Nanobody variants against a carboxymuconolactone decarboxylase-like protein

The target is a bacterial carboxymuconolactone decarboxylase-like domain-containing protein, possibly one domain of a longer chain.

Target sequence: MEKGPHYAKGREIRRQLLGERTVERMAQTVYDDPMMNKFGDYASEAVFGMLWGRPGLDLKTRALICVVSDTATHAWPELKIHLRMARNMGWTEEELSEALLHMGGYVGLPSVREGLLVARELFREMREEGEGAAP

Starting design, a nanobody (VHH) and the first template: QVQLVESGGGLVRPGGSLRLSCAASGSFSSILVVGWYRQAPGKQRELVARINAGGGIEYADSVKGRFTISRDNAKNAVYLQMNSLKPEDTAVYYCNALENNGDNDPYWGQGTQVTVSS

Structure prediction before any mutation:
């Protein structure tokens, strides 16, 4: 048994957060490499299974925490991923824009400006991908 | 404590239609993601259609244009309208849901058989 007890749960939560198309794309472009597969397996269990899978805080709120953390730490590629999760969990584009703007009082406007630019790009991409989705 | 109940499966001729229903019972407050998966004998379970809390819908390529997923938010229920059915659509269809409350575990129904045969 190579995988821990939270692996299967973590894989399913990750799929639900990202959507099938995104998971497949990442499997073909990011996780088609042995090194990245080790990271992906660890994250599936330790992050998605053991953290996202915990009771006590809903998935929508957990997604927002990630958006805020990524913006504050300038993790721009991760911000784009977590913004997709946040949209899929029901945060609107307007709500996410307000969340990023709010951070300006606490982490400064340069971080917020870059975060808003990442969000603009992600929102455009998701609208272009839409299969009947509303913004 | 929470259960998903599928209905609407059955036997149908090629070209026919079926409508699957999935209703949540128990103490749901809301459903974030809900969808249909299917598994044919000897094959892996695969996505058919899903709808997320943001309104995003995904279909498997093999069912696009033929199947339509819809959601009744007041009833916490999801429907799958299956038109132009083919023998390849024969499978057990499972409802799957992710609740925005509770333990954040996805829920699976028991499945309903769909058989497309002349």
């Amino acid at each position: 048994m190579e995988k821990g007890p939270h692996y299967a749960k973590g894989r399913e939560i990750r799929r639900q957060l990202l959507g099938e198309r995104t998971v497949e794309r990442m499997a073909q472009t990011v996780y088609d490499d042995p090194m990245m597969n080790k990271f992906g397996d660890y994250a599936s269990e330790a992050v998605f299974g053991m953290l996202w899978g915990r009771p006590g805080l809903d998935l929508k709120t957990r997604a927002l925490i990630c958006v805020v953390s990524d913006t504050a730490t300038h993790a721009w590629p991760e911000l784009k991923i977590h913004l997709r999760m946040a949209r899929n969990m029901g945060w609107t584009e307007e709500e996410l824009s307000e969340a990023l703007l709010h951070m300006g009082g606490y982490v400064g406007l340069p971080s917020v400006r870059e975060g808003l630019l990442v969000a603009r790009e992600l929102f455009r991409e998701m609208r272009e991908e839409g299969e009947g989705a509303a913004p | 404590q929470v259960q998903l109940v599928e209905s609407g499966g059955g036997l149908v001729r090629p070209g026919g239609s079926l409508r699957l229903s999935c209703a949540a019972s128990g103490s749901f407050s809301s459903i974030l993601v809900v969808g249909w998966y299917r598994q044919a004998p000897g094959k892996q379970r695969e996505l058919v259609a899903r709808i997320n809390a943001g309104g995003g819908i995904e279909y498997a390529d093999s069912v696009k244009g033929r199947f339509t997923i819809s959601r009744d938010n007041a009833k916490n229920a999801v429907y799958l309208q299956m038109n132009s059915l083919k023998p390849e659509d024969t499978a057990v269809y499972y409802c799957n849901a992710l609740e925005n409350n509770g333990d954040n575990d996805p829920y699976w129904g028991q499945g309903t058989q769909v058989t497309v045969s002349s």

Residues are numbered sequentially along each chain shown. Structures and binding effects in this document are computed inferences, not laboratory observations.

Variant 1. Glu58Leu in CDR2 and Leu98Lys in CDR3 are introduced together, and predicted binding is strongly reduced, so the template stays as it is. In the template, Glu58 lies against the target's Gly19 and Glu20, and its side chain hydrogen-bonds to the backbone of Glu20 and Arg21. Leu98 sits on the target's Gln16 and Leu59. The variant has no dependable modelled placement, so its new contacts cannot be read. A likely reason is that leucine cannot replace the hydrogen bonds of Glu58, while lysine puts a charge where a greasy side chain was; the pair does not show which matters more.

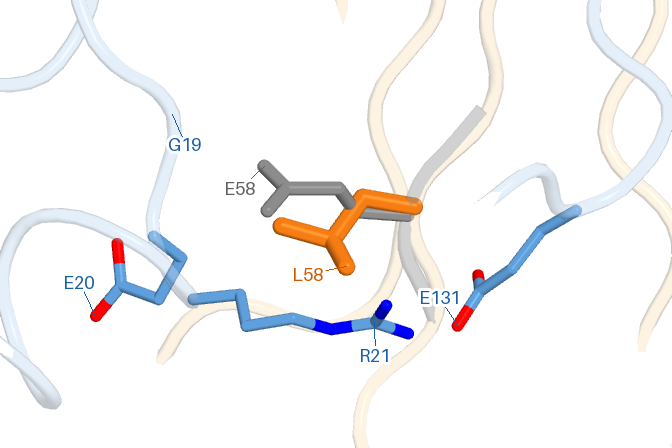
Close-up of Glu58Leu, with the old side chain gray, the new one orange and the target's Gly19, Glu20, Arg21 and Glu131 blue; the variant is laid onto the earlier design's pose. Here and below, any dashes link polar atoms that lie close in one sampled model; the discussion ignores those that don't recur across predictions.

Variant 2. This variant combines Leu32His in CDR1 with Gly55Ile in CDR2. It is predicted to bind much worse than the template, and neither substitution is kept. Leu32 rests on the target's Leu59 and Met89, both hydrophobic, and Gly55 only grazes Gly132 and Ala133. Again the model does not settle on a trustworthy pose. Histidine is more polar than leucine and isoleucine is far bulkier than glycine, so either change could plausibly disturb the fit, but their effects are not separated.

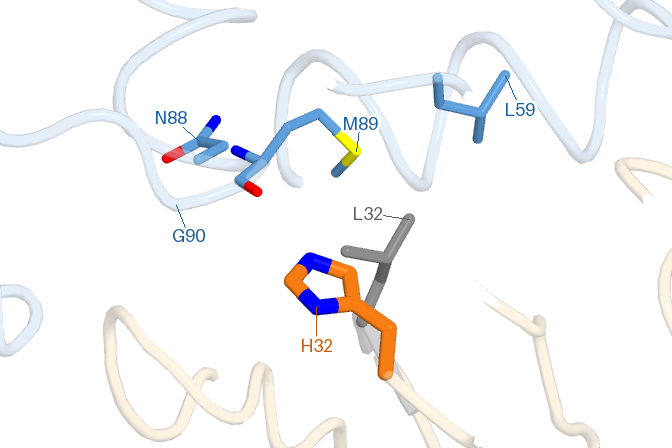
Close-up of Leu32His, with the target's Leu59, Asn88, Met89 and Gly90.

Variant 3. Three substitutions arrive together: Gly54Asn in CDR2, and Asp105Glu and Pro106Phe in CDR3. Predicted binding is improved, and all three pass into the new template. Gly54 had paired backbone to backbone with the target's Asn88; the Asn54 side chain instead hydrogen-bonds to the backbone of Arg87 and lies against that residue. Glu105 keeps the salt bridge to Lys9 that Asp105 made. Pro106 touched Glu12, whereas Phe106 covers both Glu12 and Gln16. Some contacts of Leu32, Val33 and Glu58 are lost. The larger surface of phenylalanine may help, though the gain belongs to the set and cannot be assigned to one member.

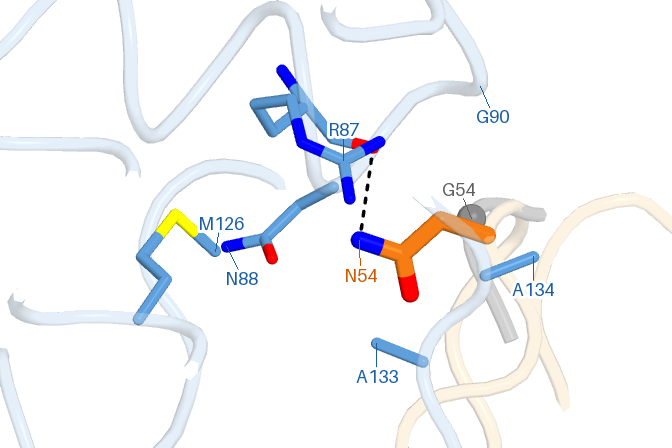
Close-up of Gly54Asn, with the target's Arg87, Asn88, Gly90, Met126, Ala133 and Ala134.

Variant 4. With Arg50Phe in CDR2 as the only substitution, predicted affinity falls, and Arg50 remains in the template. The arginine side chain hydrogen-bonds to the backbone of the target's Gln16 and packs against the same residue. Phe50 lies on Gly19 instead. Val33 and Glu58 pick up contacts with Gln16 and Gly19, but Asn52 and Asn54 no longer pack on Asn88 and Arg87, and Asn104 loses its hydrogen bond to the backbone of Leu59. The probable cost is polar: phenylalanine's side chain cannot form the hydrogen bond that arginine made.

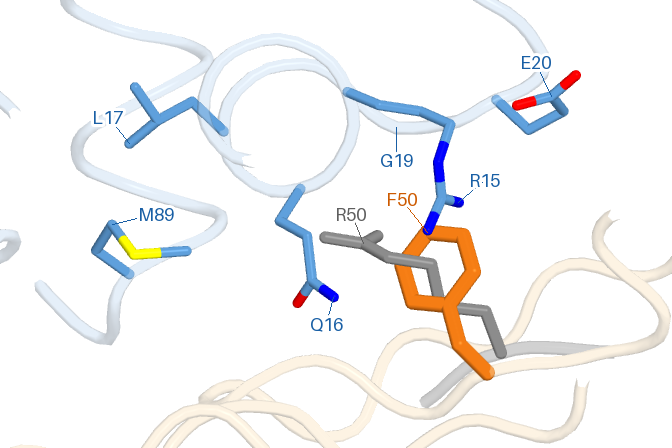
Close-up of Arg50Phe, with the target's Arg15, Gln16, Leu17, Gly19, Glu20 and Met89.

Variant 5. Asn104Tyr, a single substitution in CDR3, is predicted to impair binding severely, and the template is unchanged. Asn104 is a busy residue: its side chain hydrogen-bonds to the backbone of the target's Trp52, Arg54, Leu57 and Leu59, and it packs against Gly53, Asp58 and Leu59. With tyrosine there, no reliable pose emerges. Since tyrosine is much larger than asparagine, the likeliest explanation is that it does not fit among so many close partners.

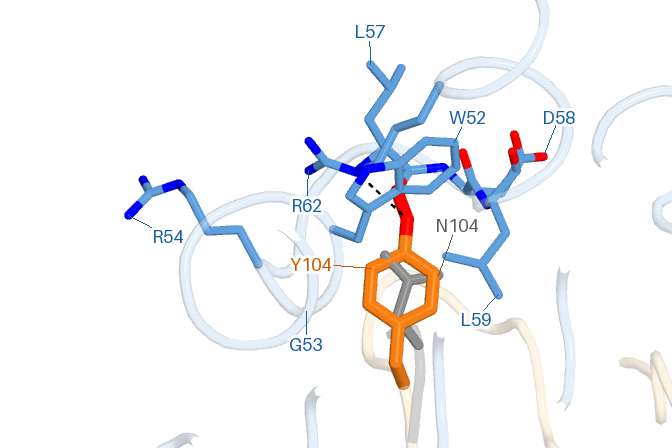
Close-up of Asn104Tyr, with the target's Trp52, Gly53, Arg54, Leu57, Asp58, Leu59 and Arg62.

Variant 6. Here Gly55Thr and Gly56Val in CDR2 are joined by Asn104Trp in CDR3. Predicted binding is greatly reduced, and none of the three is carried forward. The two glycines make only light contact, Gly55 with the target's Ala133 and Gly56 with Glu131, Gly132 and Ala133, while Asn104 holds the same network of loop contacts as before. The modelled complex is too uncertain to show what replaces them. All three substitutions add bulk, which may be the common problem, but their shares of the loss cannot be told apart.

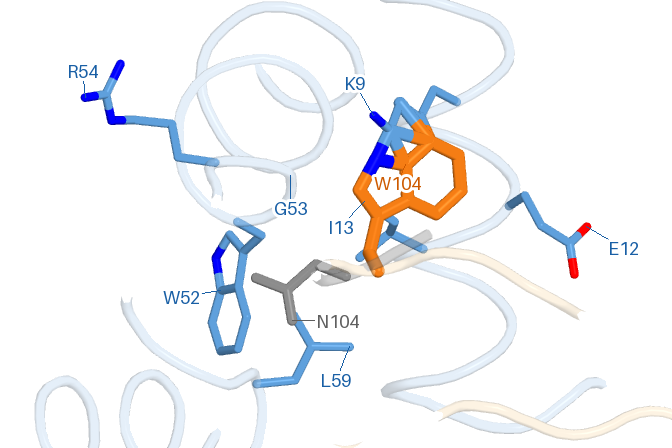
Close-up of Asn104Trp, with the target's Lys9, Glu12, Ile13, Trp52, Gly53, Arg54 and Leu59.

Variant 7. Gly55Arg in CDR2, tested alone, is predicted to bind worse than the template, which therefore keeps its glycine. Gly55 brushes the target's Ala133; the long Arg55 side chain finds no lasting partner on the target. Nearby, Asn54 stops packing on Arg87. Asn100 gains contact with Asp58 and a side-chain hydrogen bond to the backbone of Leu59, yet this does not rescue the prediction. A large charged side chain without a partner is a plausible burden here.

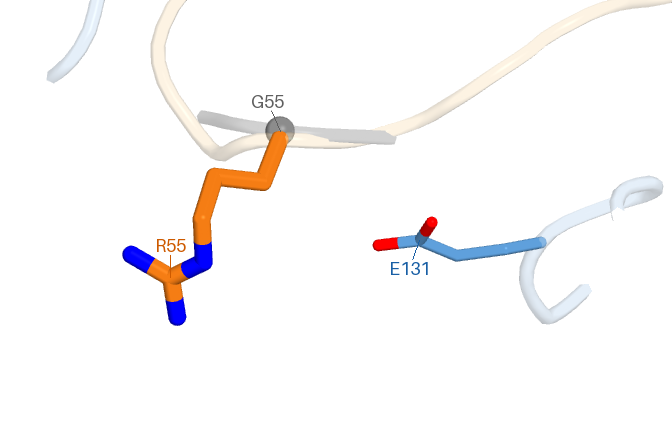
Close-up of Gly55Arg, with the target's Glu131.

Variant 8. Arg50Lys in CDR2 keeps the positive charge, yet predicted affinity falls steeply, and the template retains Arg50. That residue still hydrogen-bonds through its side chain to the backbone of the target's Gln16 and packs on it. For Lys50 no pose is dependable enough to describe. Charge alone therefore seems insufficient at this position; arginine's broader head group, with more ways to hydrogen-bond, may be what lysine fails to replace.

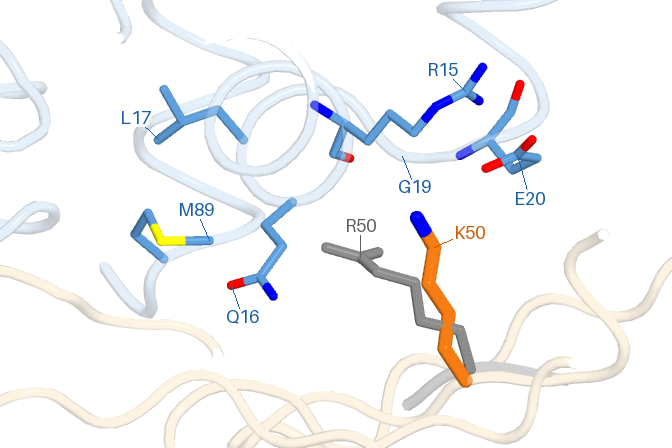
Close-up of Arg50Lys, with the variant laid onto the earlier design's pose and the target's Arg15, Gln16, Leu17, Gly19, Glu20 and Met89.

Variant 9. The single substitution Asn52Trp, in CDR2, is predicted to improve binding and becomes part of the template. Asn52 hydrogen-bonded to the target's Asn88 and packed on it. Trp52 still covers Asn88, reaches Gly19 as well, and hydrogen-bonds through its side chain to the backbone of Gln16. Around it, Leu32 packs on Met89, Tyr37 hydrogen-bonds to Glu12, and Arg50 trades its hydrogen bond to the Gln16 backbone for a salt bridge with Glu20. Ala53 loses its backbone pairing with Asn88 and its packing on Met89. The broad aromatic surface of tryptophan, which can also hydrogen-bond, probably suits this patch.

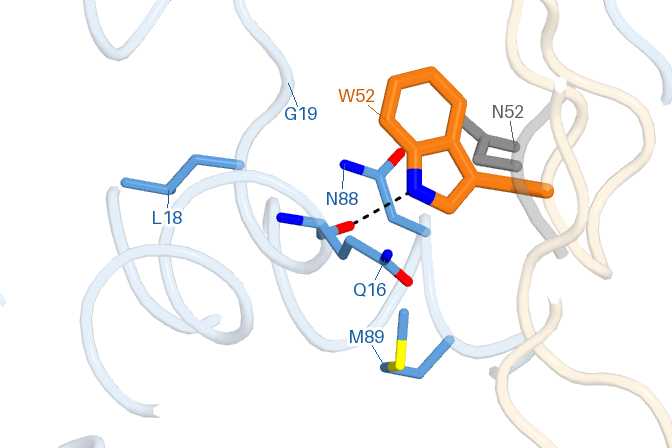
Close-up of Asn52Trp, with the target's Gln16, Leu18, Gly19, Asn88 and Met89.

Variant 10. Three CDR3 substitutions, Gly102Leu, Asn104Asp and Phe106Tyr, are made at once. The variant is predicted to bind far worse, and the template is left alone. Gly102 pairs backbone to backbone with the target's Gly56. Asn104 hydrogen-bonds through its own backbone to Lys9 and through its side chain to the backbone of Trp52, Arg54 and Leu57. Phe106 covers Glu12, Ile13 and Gln16. None of the replacements has a readable position. Aspartate is close to asparagine in size but negatively charged, which may upset the hydrogen bonds at 104; the other two changes could contribute equally.

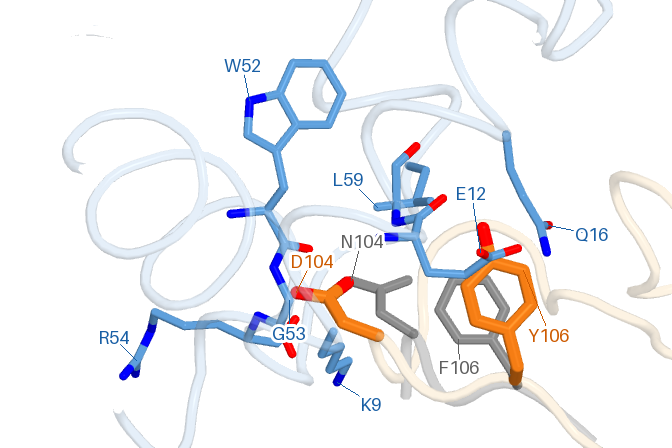
Close-up of Asn104Asp and Phe106Tyr, with the variant laid onto the earlier design's pose and the target's Lys9, Glu12, Ile13, Gln16, Trp52, Gly53, Arg54 and Leu59.

Variant 11. Asn54Trp and Glu58Lys, both in CDR2, are combined, and predicted binding drops sharply; the template keeps Asn54 and Glu58. The Asn54 side chain hydrogen-bonds to the backbone of the target's Arg87 and packs on that residue. Glu58 hydrogen-bonds to the backbone of Glu20 and Arg21 and rests on Gly19 and Glu20. No firm pose is available for the variant. Tryptophan adds much bulk and lysine reverses a charge, so both are credible causes, but the pair leaves them entangled.

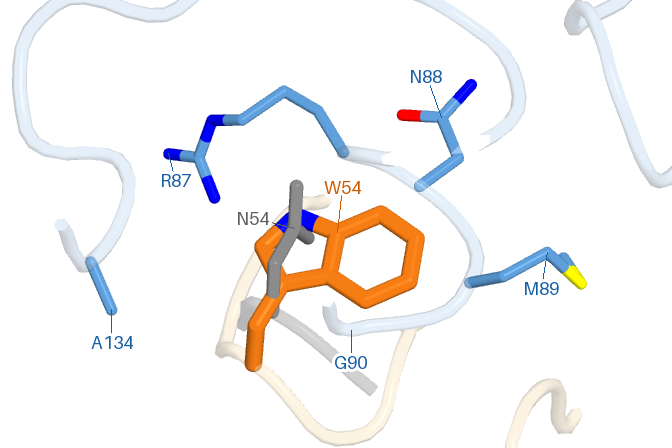
Close-up of Asn54Trp, with the variant laid onto the earlier design's pose and the target's Arg87, Asn88, Met89, Gly90 and Ala134.

Variant 12. For Leu98Trp, a lone substitution in CDR3, predicted binding is reduced, and Leu98 stays in the template. Leucine packs on the target's Leu59. Trp98 touches Leu59 too and adds Ile13 and Gln16, while Asn54 gains a backbone pairing with Ala134. On contacts alone this should look like a gain, so they do not explain the result. Tryptophan's extra size may carry a cost that the contacts do not reveal.

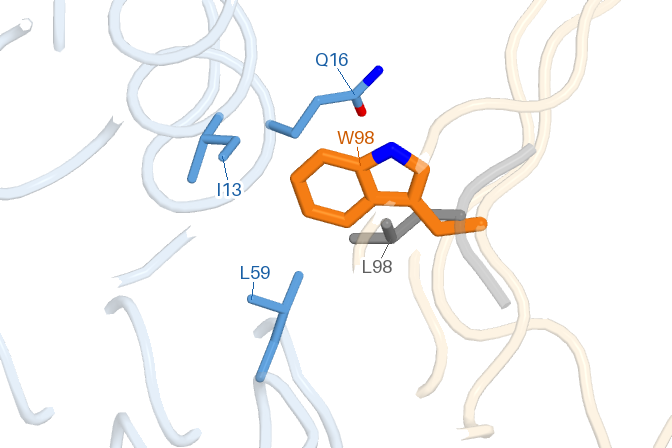
Close-up of Leu98Trp, with the target's Ile13, Gln16 and Leu59.

Variant 13. Asn100Asp and Glu105Ala, both in CDR3, give a large fall in predicted affinity, and neither enters the template. Asn100 had packed on the target's Asp58, and Glu105 had formed a salt bridge with Lys9. In the variant the whole nanobody is modelled in a different pose: Asp100 forms salt bridges with Arg11 and Arg15, while Ala105 has no lasting contact. Alanine cannot make a salt bridge, so losing the link to Lys9 may matter, but the shifted pose and the paired changes prevent a firm assignment.

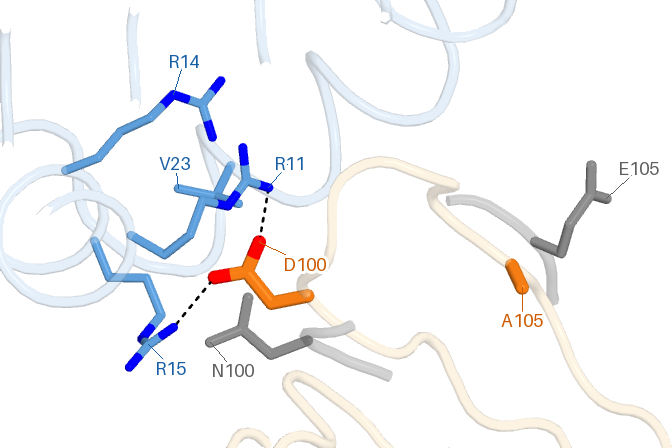
Close-up of Asn100Asp and Glu105Ala, with the old binder laid onto the new pose and the target's Arg11, Arg14, Arg15 and Val23.

Variant 14. Ser30Ala in CDR1 is paired with Ala53Val in CDR2. The pair is predicted to bind better, and both substitutions join the template. Position 30 has no lasting contact with the target before or after. Position 53 lightly touches Asn88, Met89 and Gly90 in both designs. Elsewhere, Arg50 adds a salt bridge with Glu12 to the one with Glu20, and Asn54 gains a backbone pairing with Ala134 but no longer packs on Arg87. The direct contacts of the two new side chains do not account for the improvement, and it cannot be divided between them.

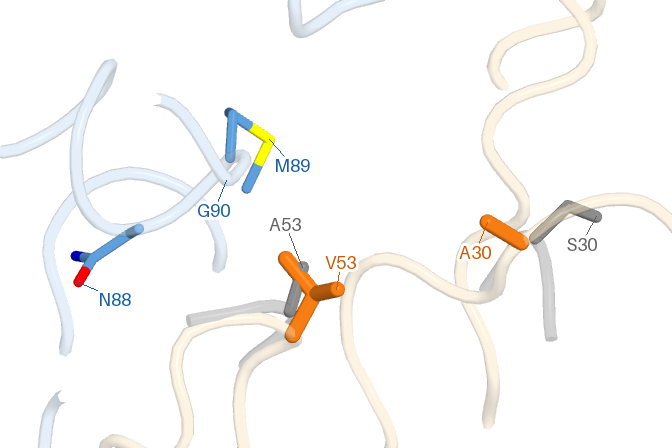
Close-up of Ala53Val and Ser30Ala, with the target's Asn88, Met89 and Gly90.

Variant 15. Gly102Ile in CDR3, on its own, is predicted to impair binding, so the glycine is retained. Both residues pair backbone to backbone with the target's Gly56, and Ile102 also packs on it. Leu32 gains contact with Leu59. Against that, neighbouring Asn104 loses its backbone hydrogen bond to Lys9 and its packing on Gly53. The added bulk at 102 may disturb Asn104, at a cost greater than the new packing repays.

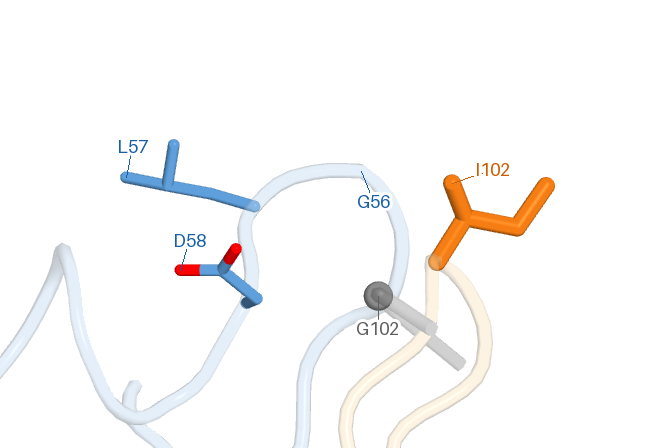
Close-up of Gly102Ile, with the target's Gly56, Leu57 and Asp58.

Variant 16. Leu98Trp returns, now on the newer template and alongside Asn101Ser, also in CDR3. Predicted affinity falls, and the template is not altered. Trp98 spreads over the target's Ile13, Gln16, Leu17, Leu59 and Met89, where Leu98 packs on Leu59 alone. Position 101 has no lasting contact with either residue. Leu32 and Asn100 gain contacts at Leu59, but Asn104 loses its backbone hydrogen bond to Lys9 and its packing on Gly53. Tryptophan's bulk may again cost more than its contacts return, although Asn101Ser could also contribute.

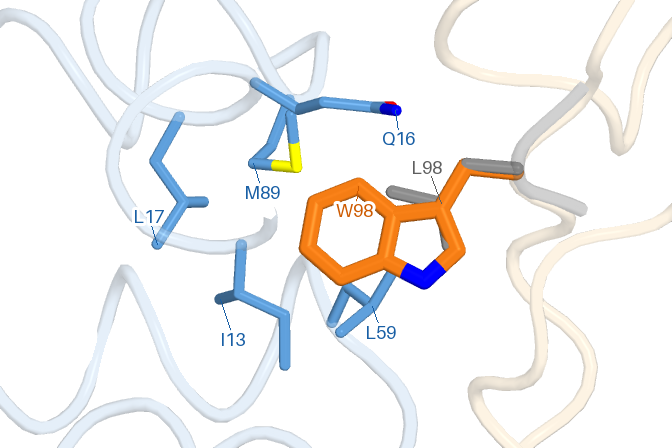
Close-up of Leu98Trp, with the target's Ile13, Gln16, Leu17, Leu59 and Met89.

Variant 17. Arg50Phe, Val53Ile and Gly56Val are introduced together in CDR2. Predicted binding is much reduced, and the template keeps all three original residues. Arg50 forms salt bridges with the target's Glu12 and Glu20 and packs on Gln16; Phe50 packs on Arg15 and Gln16. Ile53 makes the same light contacts as Val53, and Val56 only skims Asn88, Glu131 and Gly132. Leu32, Val33 and Asn100 gain contacts. The clearest loss is that of the salt bridges, which uncharged phenylalanine cannot form, but the other two substitutions may add to the damage.

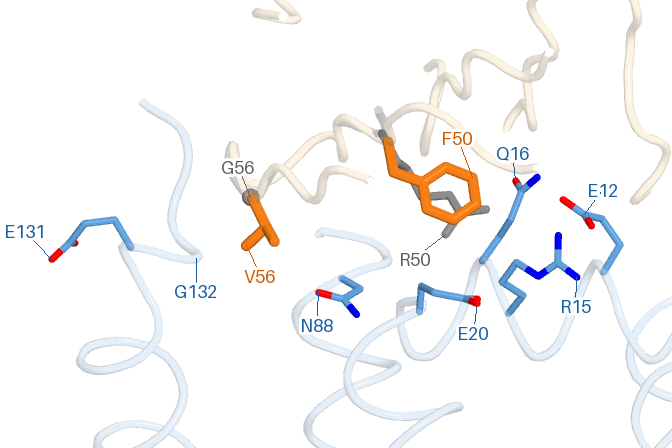
Close-up of Arg50Phe and Gly56Val, with the target's Glu12, Arg15, Gln16, Glu20, Asn88, Glu131 and Gly132.

Variant 18. Arg50Asn in CDR2 and Asn104Ser in CDR3 together are predicted to bind far worse than the template, which is not changed. Asn50 has no lasting contact with the target, so the salt bridges to Glu12 and Glu20 disappear. Ser104 keeps a side-chain hydrogen bond to the backbone of Trp52 and packing on Gly53, but loses the other links to Lys9, Arg54, Leu57 and Leu59. New contacts from Leu32 and Asn100 at Leu59 do not compensate. Both replacements are smaller than the originals and probably reach less of the target; their separate costs are unknown.

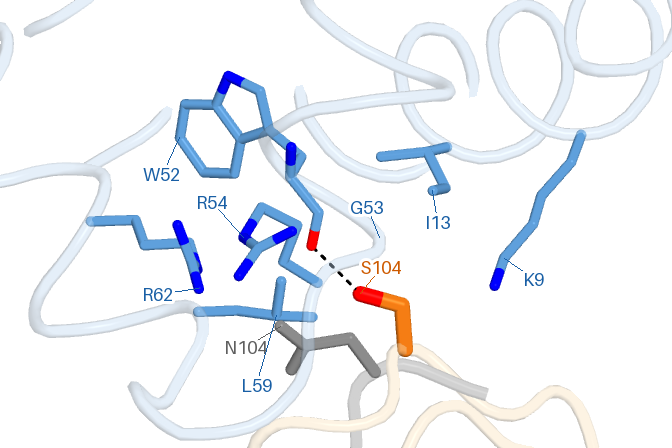
Close-up of Asn104Ser, with the target's Lys9, Ile13, Trp52, Gly53, Arg54, Leu59 and Arg62.

The best design is therefore the template set by variant 14. It carries Ser30Ala, Asn52Trp, Ala53Val, Gly54Asn, Asp105Glu and Pro106Phe, and is predicted to bind far better than the starting design.

Final design: QVQLVESGGGLVRPGGSLRLSCAASGSFSAILVVGWYRQAPGKQRELVARIWVNGGIEYADSVKGRFTISRDNAKNAVYLQMNSLKPEDTAVYYCNALENNGDNEFYWGQGTQVTVSS

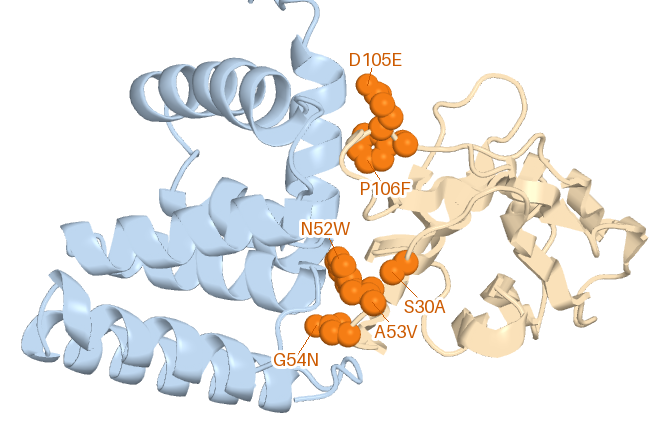
The whole final complex, with the target pale blue, the binder pale orange and the side chains that differ from the start shown as orange spheres.

What this target wants from a binder, as far as the predictions go, is a few well-matched polar anchors set among compact packing residues. At position 50 they favor arginine, facing the target's Glu12, Gln16 and Glu20: phenylalanine and lysine each do worse alone, and asparagine does worse in a pair. At 104 they favor asparagine, which links to Lys9 and the loop from Trp52 to Leu59. Tyrosine fails there alone, and tryptophan, aspartate and serine fail in combinations. Position 52 favors a broad aromatic, tryptophan, over Gln16, Gly19 and Asn88.

Leucine is preferred to tryptophan at 98, even though tryptophan touches more of the target. Glycine is the safer choice at 55 and 102, where single bulky replacements do worse, and probably at 56, where valine was tried only in combinations. Support is less direct for Leu32, for Glu58 beside Gly19 to Arg21, and for Asn54, Glu105 and Phe106 near Arg87, Lys9 and Glu12, because their alternatives were tested only in groups. The benefit of Ala30 with Val53 also belongs to the pair. The predictions advise against trading the polar anchors for greasy or merely similar side chains, adding bulk at the glycines, or counting contacts as proof of a better fit.